Target, a TfoX N-terminal domain-containing protein: MAYDEELADRVRALLEDEPGWAEKKMFGRLVFLLDGNMAVGVSGEALMVRLPADEGEDALAEPGARPADMAGRPMKGWLLVDPPGLEKAEDLRRWVGRGAAFARTFPPK

Starting antibody Fv: VH: QVQLVQSGAEVKKPGASVKVSCKAFGYTFDYHMVHWVRQAPGQGLEWVGWIFAIFDVIKYAQKFQGRVTMTRDTSISTAYMELSRLRSDDTAVYYCARNEGEHDEFSMDVWGQGTMVTVSS VL: DIQMTQSPSSVSASVGDRVTIACRASQDVSNNLNWYQQRPGKAPQLLIYAADKLQSGVPSRFSGSGSGTDFTLTINSLQPEDFATYYCQQAKDYPLTFGGGTKLEIK

This is the structural model for those sequences.
Amino acid sequence: MAYDEELADRVRALLEDEPGWAEKKMFGRLVFLLDGNMAVGVSGEALMVRLPADEGEDALAEPGARPADMAGRPMKGWLLVDPPGLEKAEDLRRWVGRGAAFARTFPPK
Amino acid sequence: QVQLVQSGAEVKKPGASVKVSCKAFGYTFDYHMVHWVRQAPGQGLEWVGWIFAIFDVIKYAQKFQGRVTMTRDTSISTAYMELSRLRSDDTAVYYCARNEGEHDEFSMDVWGQGTMVTVSS
Amino acid sequence: DIQMTQSPSSVSASVGDRVTIACRASQDVSNNLNWYQQRPGKAPQLLIYAADKLQSGVPSRFSGSGSGTDFTLTINSLQPEDFATYYCQQAKDYPLTFGGGTKLEIK
Repeated sequence: MAYDEELADRVRALLEDEPGWAEKKMFGRLVFLLDGNMAVGVSGEALMVRLPADEGEDALAEPGARPADMAGRPMKGWLLVDPPGLEKAEDLRRWVGRGAAFARTFPPK
Repeated sequence: QVQLVQSGAEVKKPGASVKVSCKAFGYTFDYHMVHWVRQAPGQGLEWVGWIFAIFDVIKYAQKFQGRVTMTRDTSISTAYMELSRLRSDDTAVYYCARNEGEHDEFSMDVWGQGTMVTVSS
Repeated sequence: DIQMTQSPSSVSASVGDRVTIACRASQDVSNNLNWYQQRPGKAPQLLIYAADKLQSGVPSRFSGSGSGTDFTLTINSLQPEDFATYYCQQAKDYPLTFGGGTKLEIK
């Protein structure tokens, strides 16, 4: 029920200037929102990212990416990215950017 | 103020279905689980399952698997529980309850007022 | 399933008394134990989470203790509003399970 604060700081630096950004703690995760819609989160040492279903399936082949689950059930459209996929600043920026872009496709909350 | 408001009492015949609603006020519905718990007359509490709105993830108690469906509509901050193929021992008050959210997933800090479902032949 | 056994099933007490209610889990639940109060005709209300943590707004006369399999809810200096049924609930494993309840009645 904890999240890596160093990763959280890196994500925050990428999102804190975005219009409508916010962060909230949820069940030991830190979730970043854009106009009330979840863009990404930090769960343990992993980044949580939601992508369109077809894009998400393709993304599972990328370094560090794996299916997200909760209570033993797959979370379709959600994936986790482990530290090997987040080591370079450019990689983290790319994952966060994808999650933010998808979040922007939903109506503001 | 944080509260959960449930739909009204239902009287059903065996074999029918019932759908109970649970509307959330005063907090961001998407960021919490909604648990469903029932209580037969004069009896204790029985957990039915939960739904986590933002992730659209569901867990049912095995006893209800195949008969229960939990859904939500985040645009109106409302959770639903549908129970099918009702029988007389499904007669109970059905509660929705949110989890605390920040520190504990499975403590239920805010409860709806309950919905009495009576199944009589 | 983890079975939760409460004792006693009922207790009669007077305003001002100290009451202790026990809850036993059939398996180790660590500190994943919650307590609820249910007044007649009302929904349950959370009193204690994580075995010994007092929920916001709950009077300090309520306290919880224990870990593993054996847990206790203590109510010091009973008030008229405390006459209710008390349930423990384990949060360790699915399905989440409740004790059978302890009814606290006015003497």

Numbering is sequential along each chain, with no antibody scheme applied. Binder residues are marked heavy or light, and all others belong to the target. Every structure and effect here is a prediction, and none rests on measurement.

The site spans strand residues, including K24, M26, L33, M38 and W78, and loops bearing F27, G36, M70, M75 and K109. At the start, heavy CDR2 covers a methionine-rich patch, heavy CDR1 reaches K24, G36 and K109, and all three heavy CDRs meet F27. Each mutant is built on the baseline, the best design so far.

Heavy M33I + light V29I changes a methionine lying against F27 and a valine with no lasting target contact. This mutant is predicted to far outperform the start and becomes the baseline. Heavy I33 stays on F27, heavy E102 gains contact with K25 and a backbone hydrogen bond to G28, and heavy D104 replaces heavy E105 against F27. The branched isoleucine may help seat F27 beside heavy CDR3, though neither substitution is tested alone.

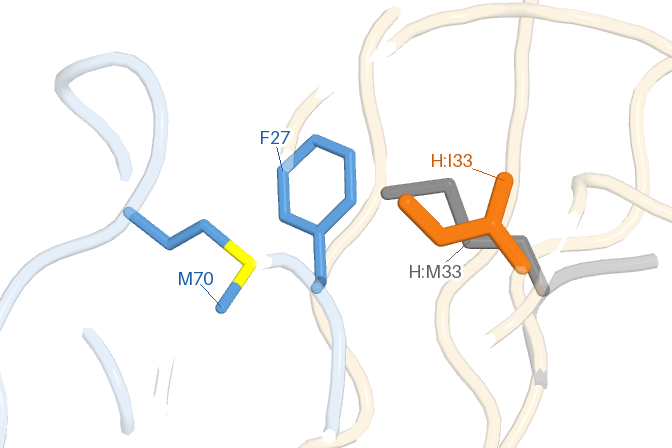
Heavy M33I beside target F27 and M70, with the old side chain gray, the new one orange and target residues blue. In every panel, a dashed line is a polar contact in that particular model; the text counts only contacts that most of the models share.

In heavy K59M + G101Q + H103W, the original lysine grazes A71, the glycine hydrogen-bonds to the F27 backbone, and the histidine brushes F27 and G28. The modelled binder falls far below the baseline. Heavy M59 reaches R73, but heavy Q101 only skims K24 and F27, heavy W103 finds no stable partner, and backbone bonds to F27, G28 and R73 are lost. The added bulk may displace heavy CDR3.

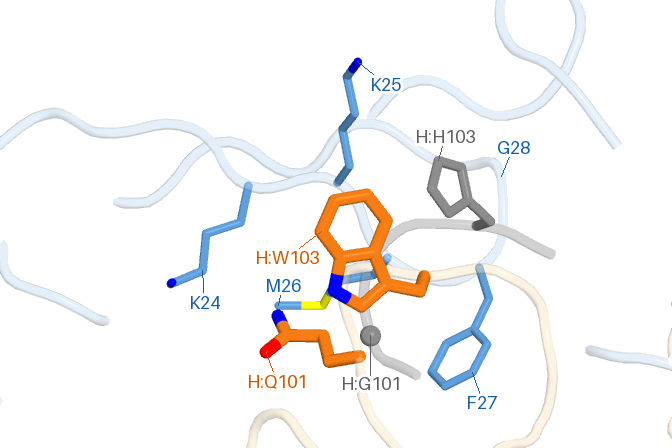
Heavy G101Q + H103W with target K24, K25, M26, F27 and G28.

Heavy T28I + D104K replaces a threonine lacking stable contact and an aspartate resting on F27. The predicted outcome is a wash, so the baseline stays. Heavy I28 grazes G36 and K109, and heavy Y31 gains a bond to the M38 backbone. Meanwhile heavy K104 leaves F27, and heavy E102 loses its backbone bonds to F27 and G28. Gains and losses plausibly cancel.

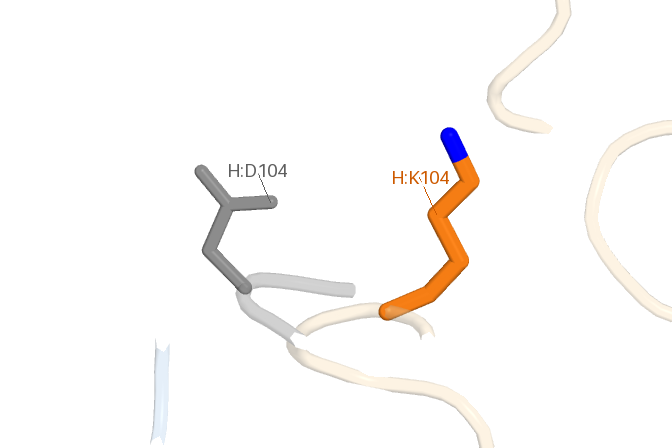
Heavy D104K, with the old binder overlaid on the new pose and no target residue near enough to draw.

Heavy Y31E + G101W + E102Q alters a tyrosine that lies across K24, M26 and L33 and bonds to the G36 backbone. The glycine and glutamate both bond to the F27 backbone, the glutamate also engaging K25 and G28. With these substitutions, the binder's hold is expected to loosen greatly. No reliable pose emerges, so contacts cannot apportion the loss.

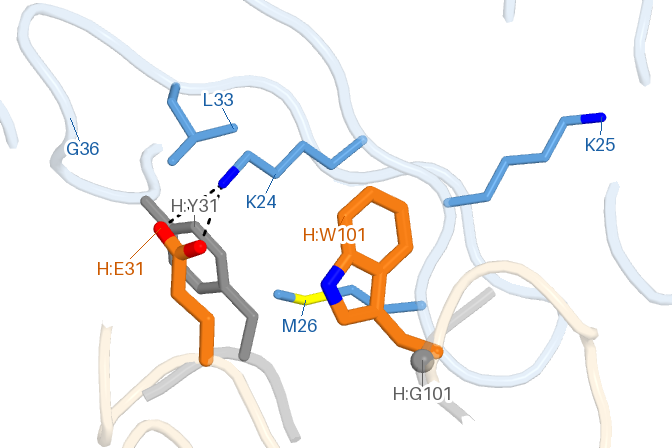
Heavy Y31E + G101W with target K24, K25, M26, L33 and G36.

Heavy Y31R changes only that tyrosine over K24, M26, L33 and G36. The bottom line is much poorer predicted binding. The pose is again uncertain, but a flexible cation is probably a poor replacement for an aromatic ring on nonpolar side chains, especially beside the positive K24.

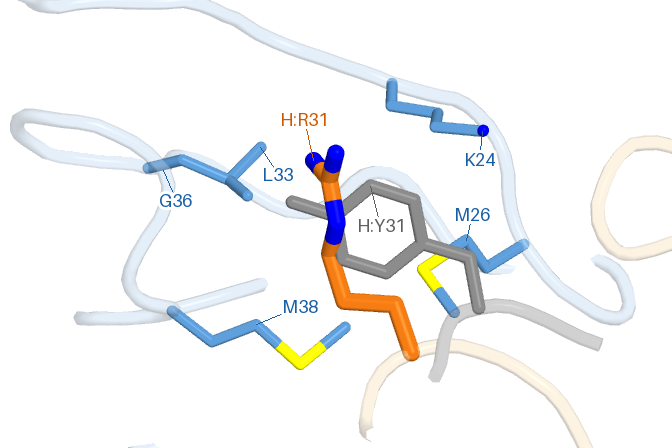
Heavy Y31R among target K24, M26, L33, G36 and M38.

In heavy V34I + H103F + F106L, the valine has no regular target partner, the histidine skims F27 and G28, and the phenylalanine presses on F27. The combination makes the modelled binder less sticky. Heavy F103 meets F27 and M70, but heavy L106 disengages, heavy W50 leaves M70 and A71, and heavy I54 leaves M38. The new ring apparently cannot repay the packing lost elsewhere.

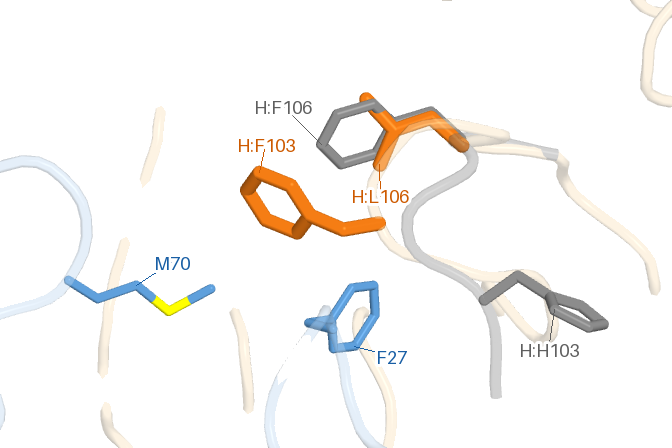
Heavy H103F + F106L near target F27 and M70, with the old binder overlaid on the new pose.

Heavy T28I alone replaces the threonine that makes no lasting contact. This mutant outperforms the baseline in prediction and is carried forward. The isoleucine only brushes K109, but heavy Y31 adds packing and a backbone bond at M38, and heavy I54 reaches W78, while some other heavy CDR2 contacts lapse. The benefit may come from how heavy CDR1 settles. By comparison, heavy D104K seems to offset it in the earlier pairing.

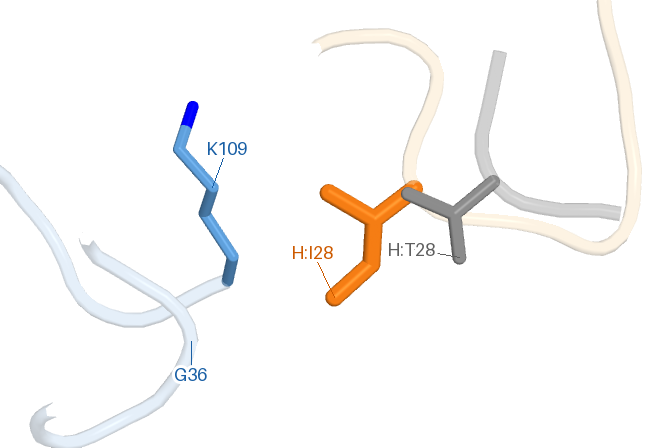
Heavy T28I near target G36 and K109.

Heavy I54E puts a charge where isoleucine contacts M38 and W78. On computed binding, the mutant underperforms the baseline. The glutamate keeps M38 and forms salt bridges to R50 and K109, but gives up W78, and heavy F55 shifts from M26 to M38. The ion pairs probably fail to cover the cost of stripping water from a carboxylate and losing nonpolar contact.

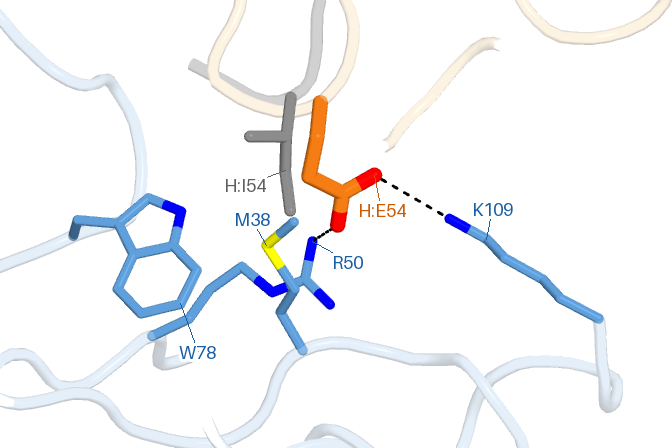
Heavy I54E with target M38, R50, W78 and K109.

Heavy D30R + Y31W replaces the aspartate salt-bridged to K109 and the tyrosine that covers K24, M26, L33 and M38 while bonding to the G36 and M38 backbones. Relative to the baseline, the prediction is a large loss. Heavy R30 still touches K109 without the salt bridge, and heavy W31 keeps most of the packing but neither hydrogen bond. Charge repulsion and the missing hydroxyl could both contribute.

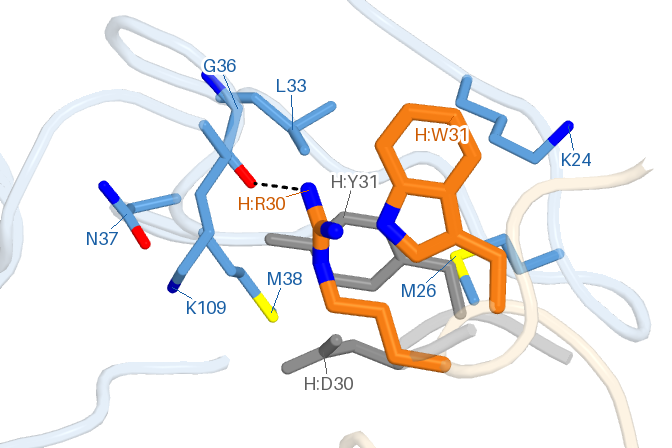
Heavy D30R + Y31W with target K24, M26, L33, G36, M38 and K109.

Heavy I33M + light D52N restores methionine where isoleucine meets F27 and neutralizes an aspartate without stable target contact. The computed hold loosens sharply. Heavy M33 still meets F27, light N52 stays unengaged, and heavy F55 gains M70, so the contacts do not explain the drop. Together with the first mutant, this hints that heavy position 33 prefers isoleucine, although both comparisons include a light-chain substitution.

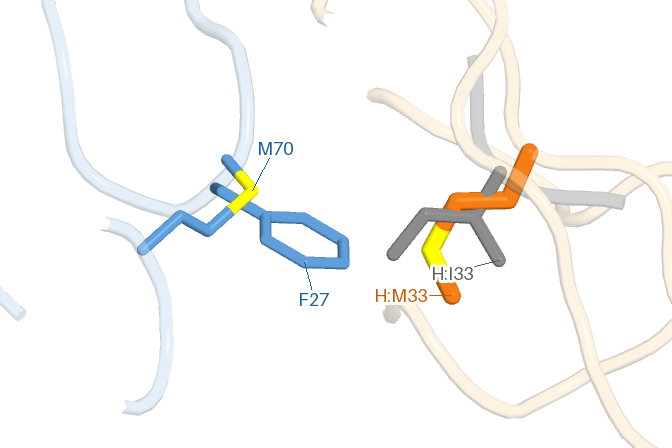
Heavy I33M beside target F27 and M70.

Heavy G101W adds a large ring to the glycine that bonds to the F27 backbone. The result is far poorer predicted binding. Tryptophan lies on M26 and F27, but that bond disappears, heavy Y31 loses K24, and heavy E102 loses K25. A side chain here likely obstructs the close approach of the two backbones.

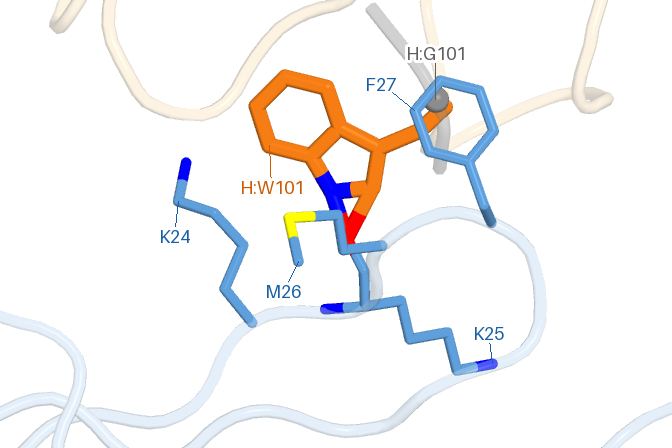
Heavy G101W with target K24, K25, M26 and F27.

Heavy D104K + heavy S107V + light N32Y changes residues that have no persistent target contact in the current baseline. The set makes the modelled binder stickier and is carried forward. Heavy K104 lies against F27 and heavy W50 regains M70, while heavy V107 and light Y32 stay off the target. Since the lysine brings no gain in its earlier pairing, its new companions may help shape the loop, but the credit cannot be divided.

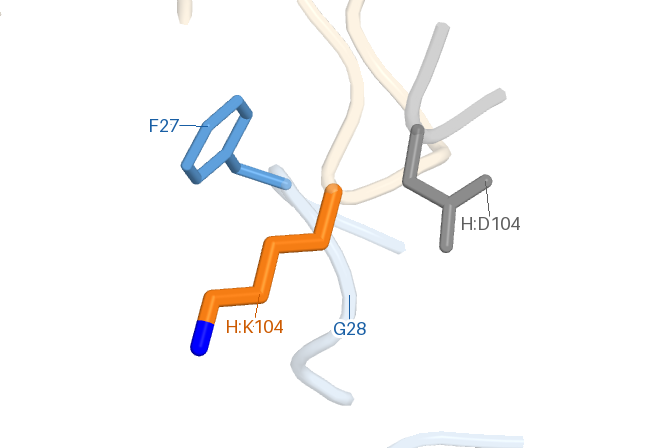
Heavy D104K beside target F27 and G28.

Heavy Y31W + I58L + F106S replaces the tyrosine bonded to G36 and M38, an isoleucine grazing R73, and a phenylalanine on F27. This mutant is predicted to perform far below the baseline. Its placement is too uncertain to read contacts from, though removing both the hydroxyl and a ring against F27 is a plausible cause.

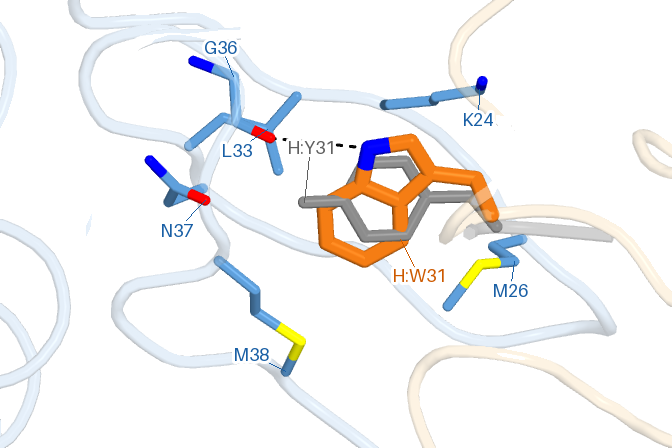
Heavy Y31W among target K24, M26, L33, G36, N37 and M38.

Heavy G101I places a branched side chain on the glycine paired with the F27 backbone. The modelled binder greatly underperforms the baseline. The backbone bond survives and isoleucine reaches M26, but heavy Y31 loses its hold on M38 and heavy W50 leaves M70. As with tryptophan, bulk here seems to disturb neighboring contacts.

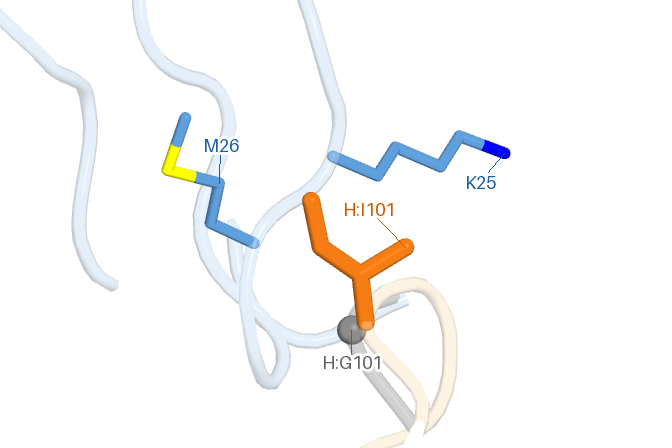
Heavy G101I near target K25 and M26.

Heavy Y31H + K104D + F106N exchanges the tyrosine bonded to G36 and M38, along with the lysine and phenylalanine on F27. The computed outcome is a large loss. Heavy H31 bonds to K24 and the G36 backbone but misses M38, heavy D104 only skims F27, and heavy N106 disengages. The smaller, more polar residues probably cover these hydrophobic surfaces less well.

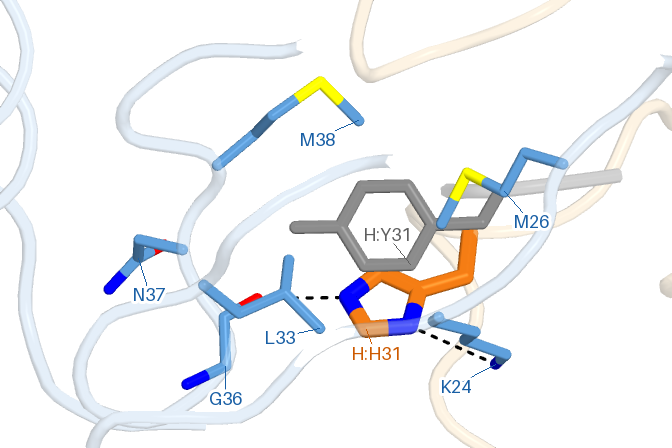
Heavy Y31H with target K24, M26, L33, G36, N37 and M38.

Heavy Y31T + F52Q + K104N replaces the same tyrosine, a phenylalanine spanning M26, F27 and M70, and the lysine on F27. The binder's grip is expected to weaken greatly. Heavy T31 loses L33 and the backbone bonds, heavy Q52 retains only M70, and heavy N104 trades F27 for a bond to the G28 backbone. Lost aromatic packing is a likely cause, though no substitution is isolated.

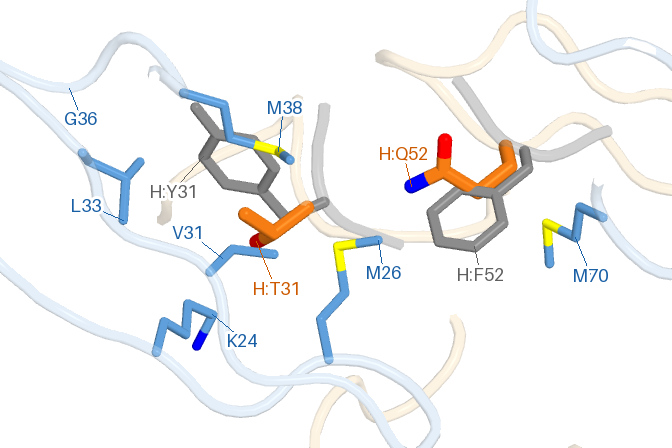
Heavy Y31T + F52Q with target K24, M26, L33, G36, M38 and M70.

The best design carries heavy T28I + M33I + D104K + S107V and light V29I + N32Y. It is predicted to bind far better than the start, with a confidently modelled interface.

Its sequence: VH: QVQLVQSGAEVKKPGASVKVSCKAFGYIFDYHIVHWVRQAPGQGLEWVGWIFAIFDVIKYAQKFQGRVTMTRDTSISTAYMELSRLRSDDTAVYYCARNEGEHKEFVMDVWGQGTMVTVSS VL: DIQMTQSPSSVSASVGDRVTIACRASQDISNYLNWYQQRPGKAPQLLIYAADKLQSGVPSRFSGSGSGTDFTLTINSLQPEDFATYYCQQAKDYPLTFGGGTKLEIK

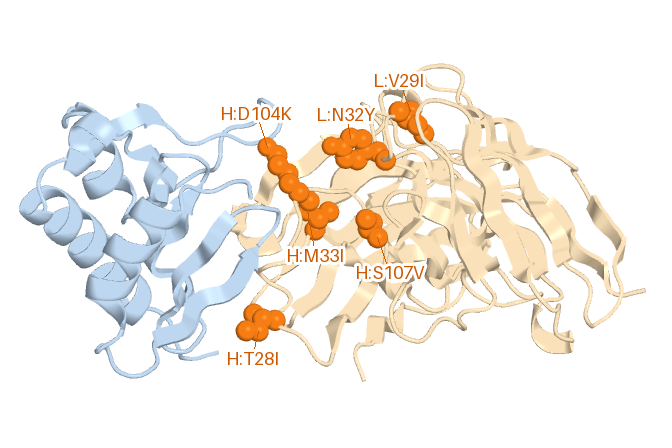
The final complex, with the target pale blue, the binder pale orange and side chains that differ from the start as orange spheres.

The predictions favor a largely hydrophobic heavy-chain surface secured by hydrogen bonds to the target backbone. Heavy position 31 suits tyrosine, which covers K24, M26, L33 and M38 while bonding to G36 and M38. Heavy 101 suits glycine, which joins heavy E102 in pairing with the backbone at F27 and G28. Every mutant replacing heavy Y31 or heavy G101 fares much worse.

Around F27, the favored design places heavy I33, heavy F52, heavy K104 and heavy F106, though the evidence for each comes from combined substitutions. Heavy W50, heavy I54, heavy F55 and heavy V57 supply aromatic and aliphatic cover for the methionines and W78, heavy D30 pairs with K109, and isoleucine helps at heavy 28. The predictions argue against bulk at heavy 101, arginine at heavy 31, glutamate at heavy 54, and combinations that strip away the existing rings around F27, even when the replacements make new contacts of their own.